# Designing a nanobody against a chorismate mutase domain-containing protein

The target is a chorismate mutase domain-containing protein: MPEPKDSIGRQQQIRQEDSAAIDQQIARLEEDIRRLKIDFDIYFNGGSKRAPHEARGRVEAQIKKLSDNRSLNYAQRYLLTSIISRYHSYRELWRRIMKERNEPFF

The starting nanobody, numbered sequentially along its chain, is: ELQLVESGGGLVQAGGSLTVSCAASGFTFRFYNMGWSRQAPGKERELVAYIAMSGSAKYEDTVKGRFTISRDNAKNTLYLQMNSLKPEDTAMYYCARWVGGPGDYAYWGQGTQVTVSG

Backbone model:
Amino acid sequence: MPEPKDSIGRQQQIRQEDSAAIDQQIARLEEDIRRLKIDFDIYFNGGSKRAPHEARGRVEAQIKKLSDNRSLNYAQRYLLTSIISRYHSYRELWRRIMKERNEPFF
Amino acid sequence: ELQLVESGGGLVQAGGSLTVSCAASGFTFRFYNMGWSRQAPGKERELVAYIAMSGSAKYEDTVKGRFTISRDNAKNTLYLQMNSLKPEDTAMYYCARWVGGPGDYAYWGQGTQVTVSG
Repeated sequence: MPEPKDSIGRQQQIRQEDSAAIDQQIARLEEDIRRLKIDFDIYFNGGSKRAPHEARGRVEAQIKKLSDNRSLNYAQRYLLTSIISRYHSYRELWRRIMKERNEPFF
Repeated sequence: ELQLVESGGGLVQAGGSLTVSCAASGFTFRFYNMGWSRQAPGKERELVAYIAMSGSAKYEDTVKGRFTISRDNAKNTLYLQMNSLKPEDTAMYYCARWVGGPGDYAYWGQGTQVTVSG
């Protein structure tokens, strides 16, 4: 009787594919945060008419999706926590500027 | 209370230099975009120089290379260094605080007179 070697190998391949996909999502999140910071800087310096709240909403949705994902390994969780901490520092600065300018911040 | 107080204006000969200053109070200076506008007799007020909260500067074409806008966030002070002055630069110079960028609503000071003779 062949032991279901294909079954075990398929589970390992699925975990590796899931881990690679999570790595890509974390990298995309970090790039989107970098882009968002640039867009807020442009806004605060008078270079655009509207604050980039749609893009901020998308970044926060990515953060929630990754934070709720139970398949992150220790290294991925550690990296994600670092990225989220940096994001919250940016968000707090943006909130203070907008409050001082009497602008809504959702 | 929000205040913008300009100073440093005066009479100067053509080709000369002058620095005007704007002391700001009553708001968090480093969070705002700032600028200088001027109004000559019989003319409309025009933007001269703009400095973003980042420190990035923009200039009206007729003053590029002669005027330098700067800010000192620790002293809540805006500066305009004016070199190679021309009679056409004669105007009342106003400090401006912008909510957004140039062309949006701004708060103005009372102005300081710059007169260029010769």

All structures and binding effects here are computed rather than measured, so they may be mistaken.

## CDR1 and its neighbours

What happens when Y32K replaces a tyrosine in the binder's first binding loop, CDR1, with lysine? The mutation is predicted to weaken binding. Tyr32 rests against the target's Glu100 and Arg101 and hydrogen-bonds to the Glu100 backbone, whereas the variant cannot be placed reliably. Lysine might seem a natural partner for glutamate, but it removes the ring and probably brings positive charge near Arg101. The starting design remains the incumbent, the best so far.

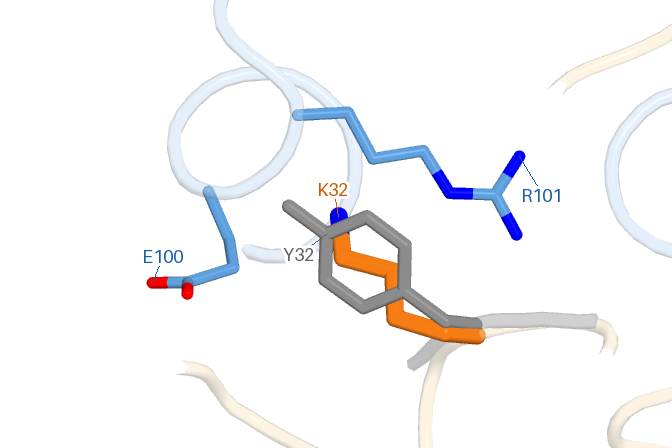
Y32K overlaid on the earlier pose beside target Glu100 and Arg101, with the old side chain gray, the new one orange and target residues blue. Dashes in these pictures mark polar contacts in a single prediction; only those that persist from model to model count as bonds in the text.

How does Y32W fare alongside three new acids, N33D in CDR1 and A52E and S54D in CDR2? The combination scores below the incumbent, with no trustworthy pose. Binder Asn33, Ala52 and Ser54 all meet the target's Asn45, so crowding negative charges around that neutral amide may be costly. The tryptophan's own effect cannot be separated out here.

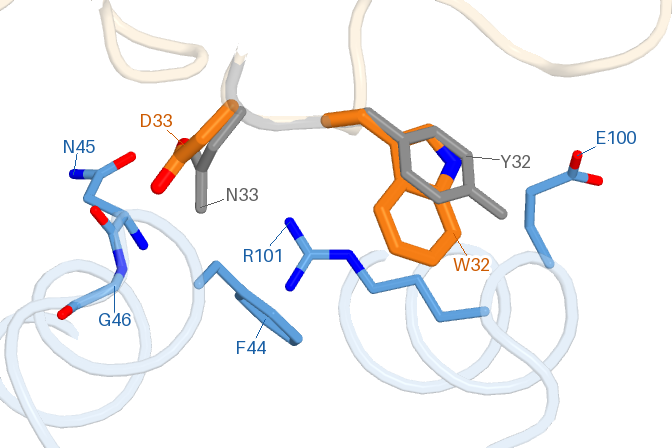
Y32W and N33D overlaid on the earlier pose, with target Phe44, Asn45, Glu100 and Arg101.

Can the binder trade a CDR1 ring for a charge through F31R? This is predicted to destabilize the complex. Phe31 lies against Arg96, Ile97 and Glu100 on a target helix. The variant's position is uncertain, but arginine plausibly covers the nonpolar Ile97 poorly and is repelled by Arg96.

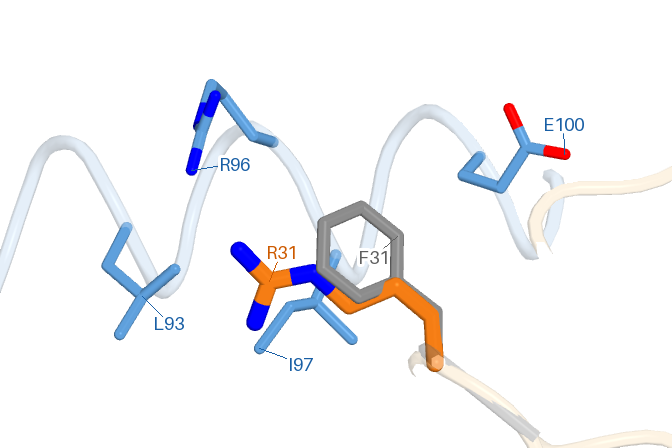
F31R superimposed on the earlier pose near target Leu93, Arg96, Ile97 and Glu100.

## CDR2, CDR3 and the contacts at target Asn45 and Glu100

What comes of S54G in CDR2 together with W98P, V99I and G103D in CDR3? The modelled interface improves, and all four mutations enter the incumbent. Gly54 keeps a backbone hydrogen bond to target Asn45 but gives up serine's side-chain bond. Ile99 loses valine's backbone bond to target Arg101, and binder positions 98 and 103 make no lasting contact before or after. These contacts do not explain the gain, and this round cannot assign it to one mutation.

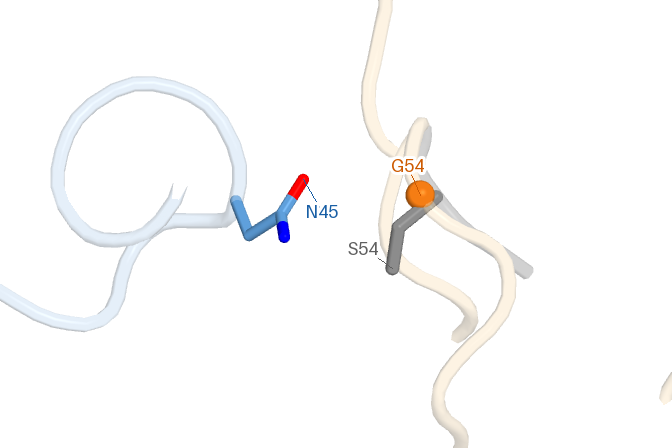
S54G beside target Asn45.

What does Y32W do as a single mutation in CDR1? It is predicted to strengthen binding and is carried forward. Trp32 still lies against target Glu100 and Arg101, but its hydrogen bond goes to the Glu100 side chain instead of the backbone. The indole's broad face and NH donor probably suit this pair. A useful mutation can thus hide in an unfavorable combination, as this one may have among the three acids.

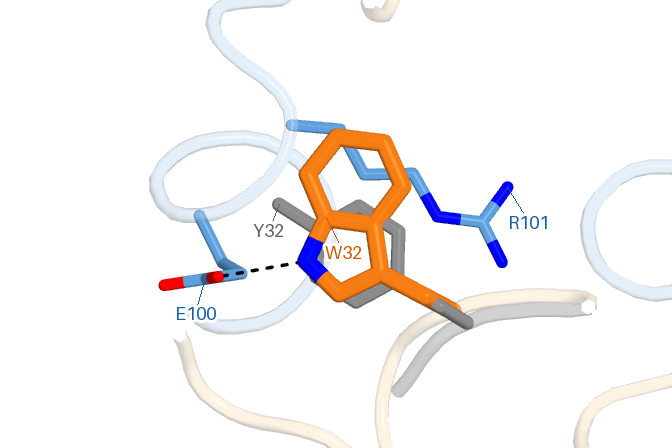
Y32W with target Glu100 and Arg101.

Is there a place for a long, positive side chain in CDR2, as in G54R? The variant scores far below the incumbent. Gly54 bonds to target Asn45 through its backbone, and with arginine no dependable pose emerges. The loop may need a shape that glycine adopts more easily than other residues.

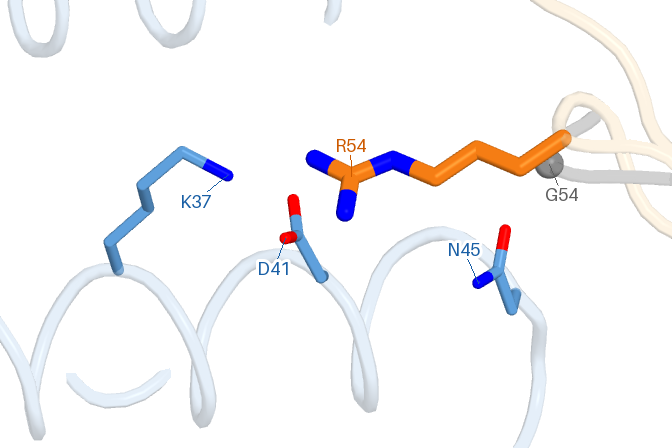
G54R overlaid on the earlier pose near target Lys37, Asp41 and Asn45.

What about a second tryptophan in CDR1, through N33W? Binding is predicted to weaken sharply. Asn33 hydrogen-bonds to the backbone of target Phe44 and nestles against Asn45, while the variant has no clear placement. A bulky indole probably cannot reproduce the small amide's fit so close to the target's main chain.

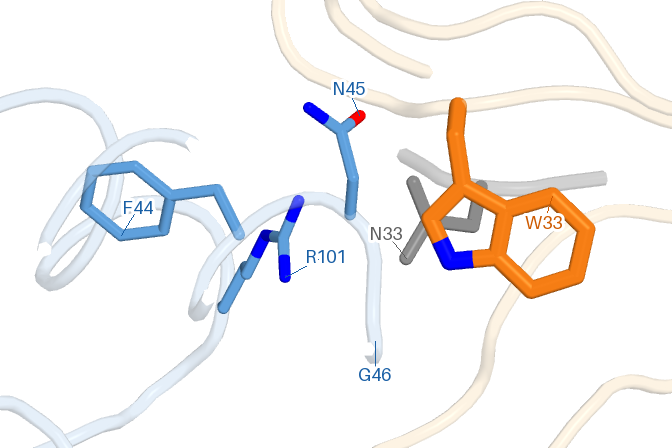
N33W with target Phe44, Asn45, Gly46 and Arg101.

Suppose W32Y and I99V restore two starting residues while G54N and P98E introduce new ones: how does the binder respond? The modelled interface deteriorates greatly, leaving the pose unresolved. The set removes Trp32 from target Glu100 and Arg101, and Gly54 from target Asn45. Undoing the tryptophan probably contributes, though the CDR3 positions could matter even without steady contacts.

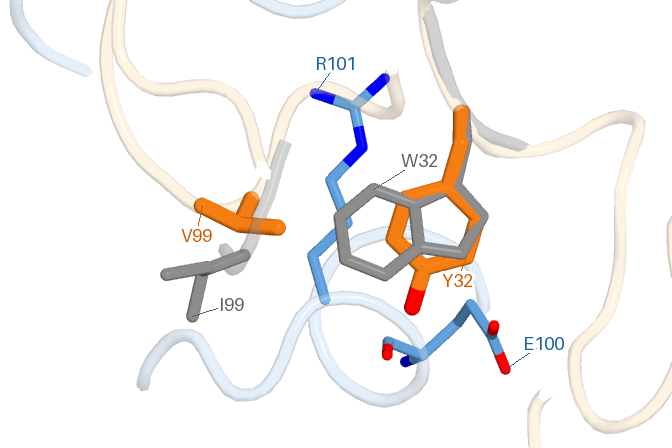
W32Y and I99V superimposed on the earlier pose beside target Glu100 and Arg101.

## Binder position 31 and the target helix

Does adding one hydroxyl to the binder, with F31Y, make a difference? The variant scores about level with the incumbent, which keeps Phe31. At this stage the phenylalanine touches target Leu93, Arg96, Ile97 and Glu100. Tyrosine retains the last two and the backbone bond to target Arg101, and binder Arg30 no longer sits near the like-charged target Arg96. Reduced packing and reduced repulsion may cancel.

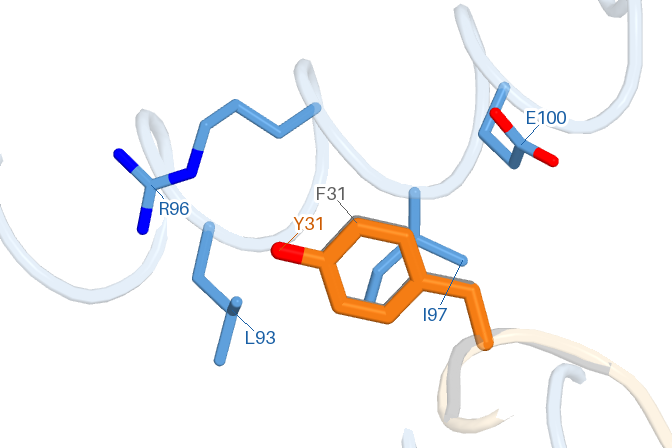
F31Y among target Leu93, Arg96, Ile97 and Glu100.

And if F31Y arrives with an arginine in each binder loop, N33R, Y50R and G101R? These mutations are predicted to destabilize the complex severely, and no convincing pose remains. Binder Asn33 and Tyr50 normally bond to the backbone of target Phe44 and Asn45, respectively, while binder Gly101 grazes target Arg101. Since F31Y alone is about neutral, the arginines' bulk and charge are the likelier cause.

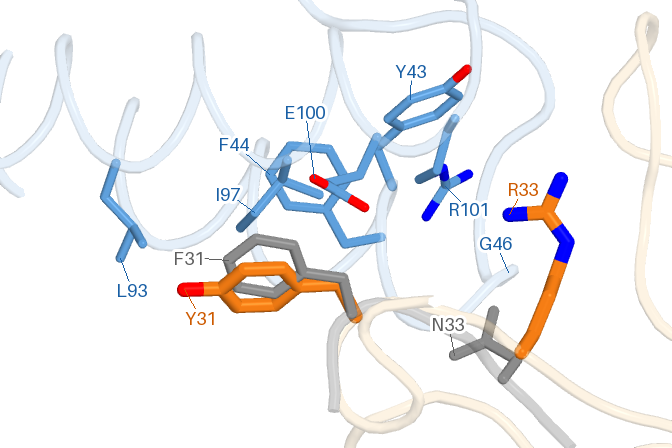
F31Y and N33R with target residues including Phe44, Ile97, Glu100 and Arg101.

Where does a binder carrying T28D, F31I, Y50L and G100Y land? It scores far below the incumbent, and its placement is uncertain. Thr28 holds target Glu100 through both backbone and side-chain hydrogen bonds, so aspartate would put acid beside acid. The set also removes the Phe31 ring and Tyr50 hydroxyl and adds bulk near target Arg101, any of which could contribute.

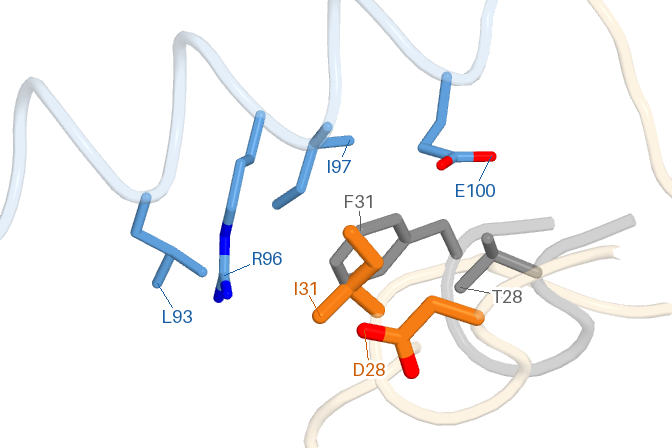
F31I and T28D with target Leu93, Arg96, Ile97 and Glu100.

## Binder position 32 and the surrounding loops

How do W32Y, G54N and P98E behave when their companion is Y105L in CDR3? Again the modelled interface deteriorates greatly, with no reliable pose. Binder Tyr105 has no steady target contact, whereas Trp32 and Gly54 bond to target Glu100 and Asn45. The similar result in two rounds casts suspicion on the shared trio without singling out a member.

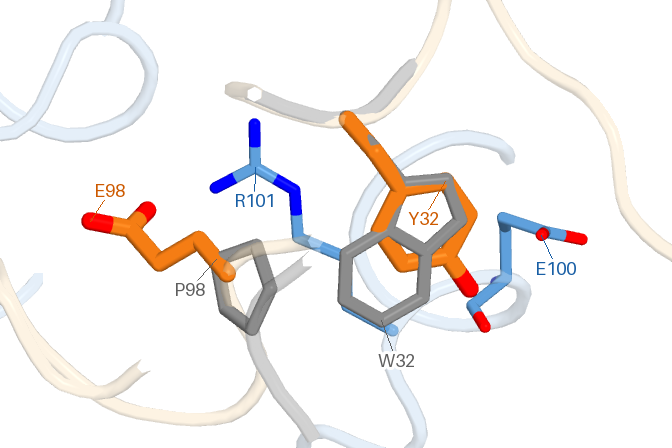
W32Y and P98E overlaid on the earlier pose near target Glu100 and Arg101.

What follows from making the binder's loops more acidic and polar with W32E, M53D, G100Q and P102D? The set is predicted to weaken binding considerably, and the variant finds no settled position. Met53 normally lies against the target's hydrophobic Phe44 and Ile97, where aspartate would be costly to bury. Glu32 would replace a ring with a negative charge beside target Glu100. Both are plausible causes, although neither is isolated.

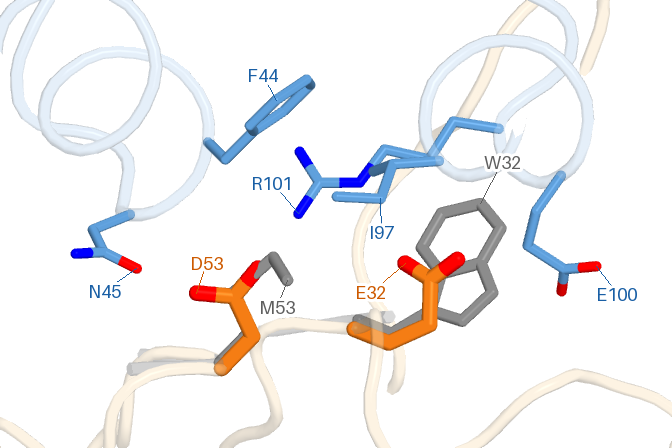
M53D and W32E superimposed on the earlier pose with target Phe44, Asn45, Ile97, Glu100 and Arg101.

What if F27Y and W32R in CDR1 are paired with Y50A and G54L in CDR2? The result scores far below the incumbent and lacks a credible pose. Gone are the indole against target Glu100 and Arg101, the hydroxyl that reaches the target's Asn45 backbone, and the flexible Gly54. Both sides of the interface may suffer at once.

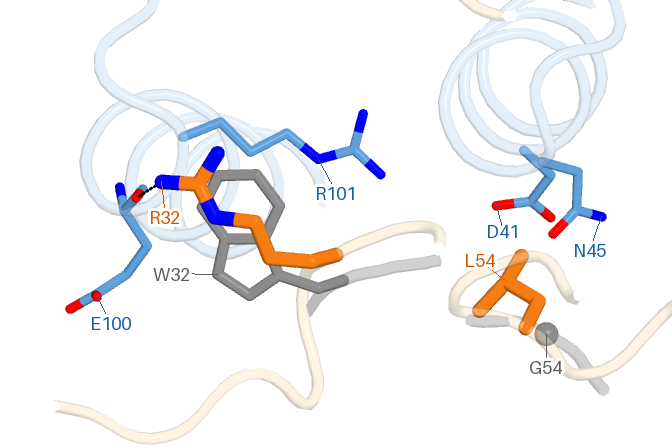
W32R and G54L with target Asp41, Asn45, Glu100 and Arg101.

How much does F27K, near the start of CDR1, matter by itself? It is predicted to destabilize the complex greatly. Phe27 only brushes target Glu100, so direct contact hardly explains why the variant cannot be placed with confidence. A phenylalanine here often tucks into the nanobody's own fold, and it may brace the loop that presents Thr28, Phe31 and Trp32.

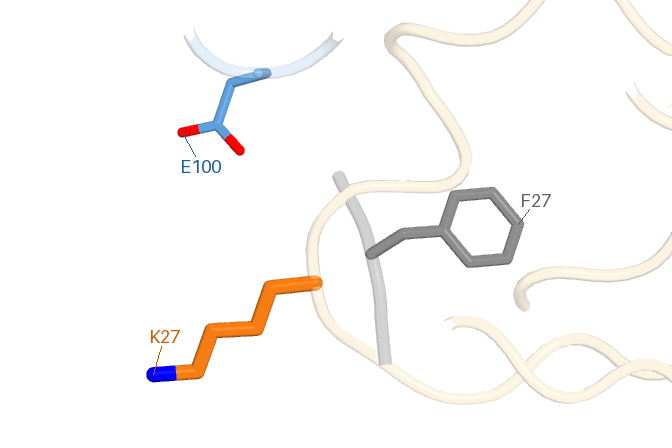
F27K near target Glu100.

## CDR2 at target Asn45

What happens when G54S returns the binder's original serine? The modelled interface deteriorates markedly. Ser54 keeps the backbone bond to target Asn45 without regaining its original side-chain bond, so no lost contact accounts for the drop. This reversal shows that glycine matters in the incumbent, and suggests that it contributed when it first arrived with the CDR3 mutations.

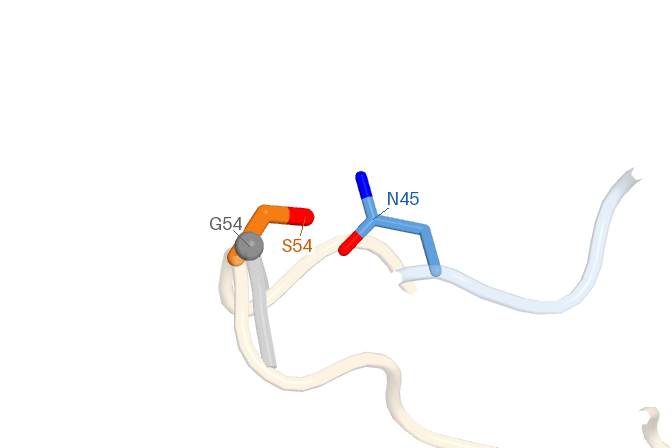
G54S next to target Asn45.

Would the longer polar side chain of G54Q behave differently? It scores below the incumbent, though less drastically. Gln54 forms side-chain hydrogen bonds to target Asp41 and Asn45 but loses the backbone bond, so new bonds do not guarantee a gain. Because the smaller serine fares worse, glycine's backbone freedom is a likelier explanation than size alone.

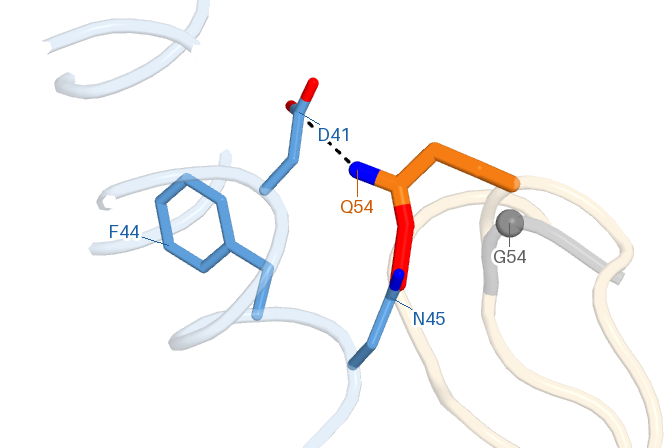
G54Q with target Asp41, Phe44 and Asn45.

## CDR1 and CDR3

What is the effect of T28Y, R30K and F31M in CDR1, plus P102N in CDR3? Together they are predicted to weaken binding greatly, and the pose becomes uncertain. The binder gives up the threonine hydroxyl that bonds to target Glu100 and the ring that covers the helix, both plausible losses. Lys30, meanwhile, would preserve the positive charge near target Arg96.

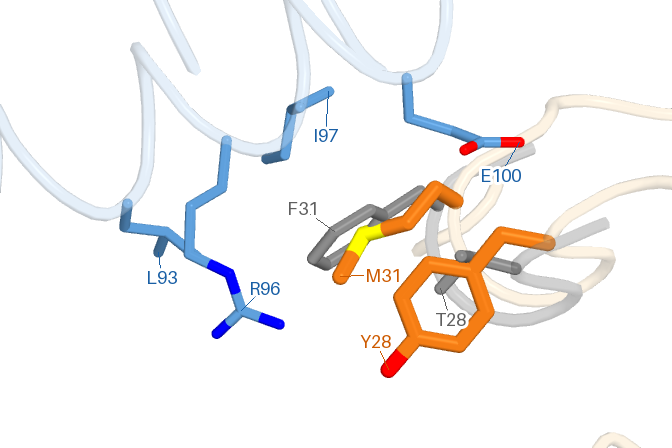
F31M and T28Y beside target Leu93, Arg96, Ile97 and Glu100.

How does the binder fare when P98Y swaps a CDR3 proline for tyrosine? The mutation is predicted to stabilize the complex and joins the incumbent. Neither residue contacts the target steadily, and binder Met53 even loses its packing against target Phe44, so the contacts leave the gain unexplained. Tyrosine may help support the binder's own loops.

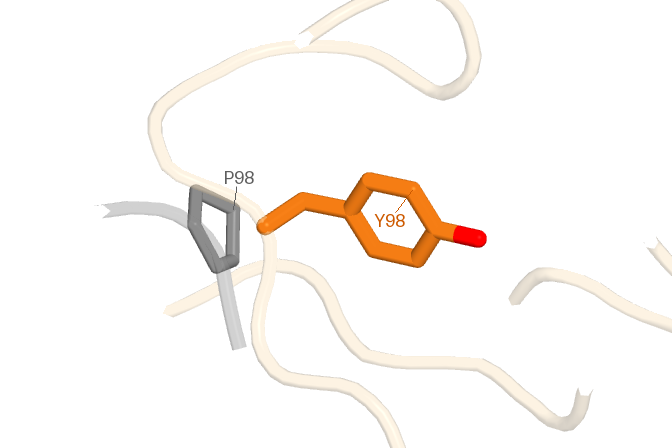
P98Y, with no target residue close enough to be drawn.

## The interface as a whole

The best design overall carries Y32W, S54G, W98Y, V99I and G103D relative to the start. It scores far above the starting nanobody, and its interface is predicted with moderate confidence.

Its sequence is: ELQLVESGGGLVQAGGSLTVSCAASGFTFRFWNMGWSRQAPGKERELVAYIAMGGSAKYEDTVKGRFTISRDNAKNTLYLQMNSLKPEDTAMYYCARYIGGPDDYAYWGQGTQVTVSG

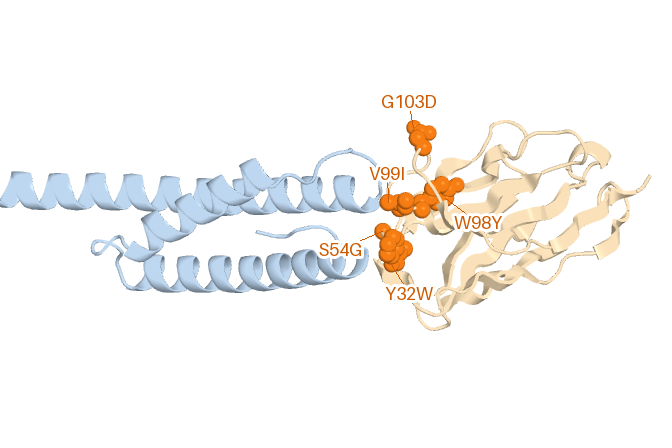
The whole final complex, with the target pale blue, the binder pale orange and side chains that differ from the start as orange spheres.

Along the target helix from Leu93 to Arg101, the predictions favor aromatic residues in CDR1: phenylalanine or tyrosine at binder position 31 and tryptophan at 32. Binder Thr28 adds hydrogen bonds to target Glu100, and the nonpolar Met53 covers target Ile97, though neither is tested alone.

Around target Phe44 and Asn45, the favored binder has a compact amide at 33 and glycine at 54, and retains the small Ala52 and the hydrogen-bonding Tyr50. Behind these contacts, the predictions prefer binder Phe27 to lysine and Tyr98 to proline, probably for structural support.

They argue against positive charge in place of the binder's rings at 27, 31 or 32, a bulky residue at 33, and replacing Gly54. With less certainty, since those mutations come in groups, they also discourage clusters of acids or arginines facing target Asn45.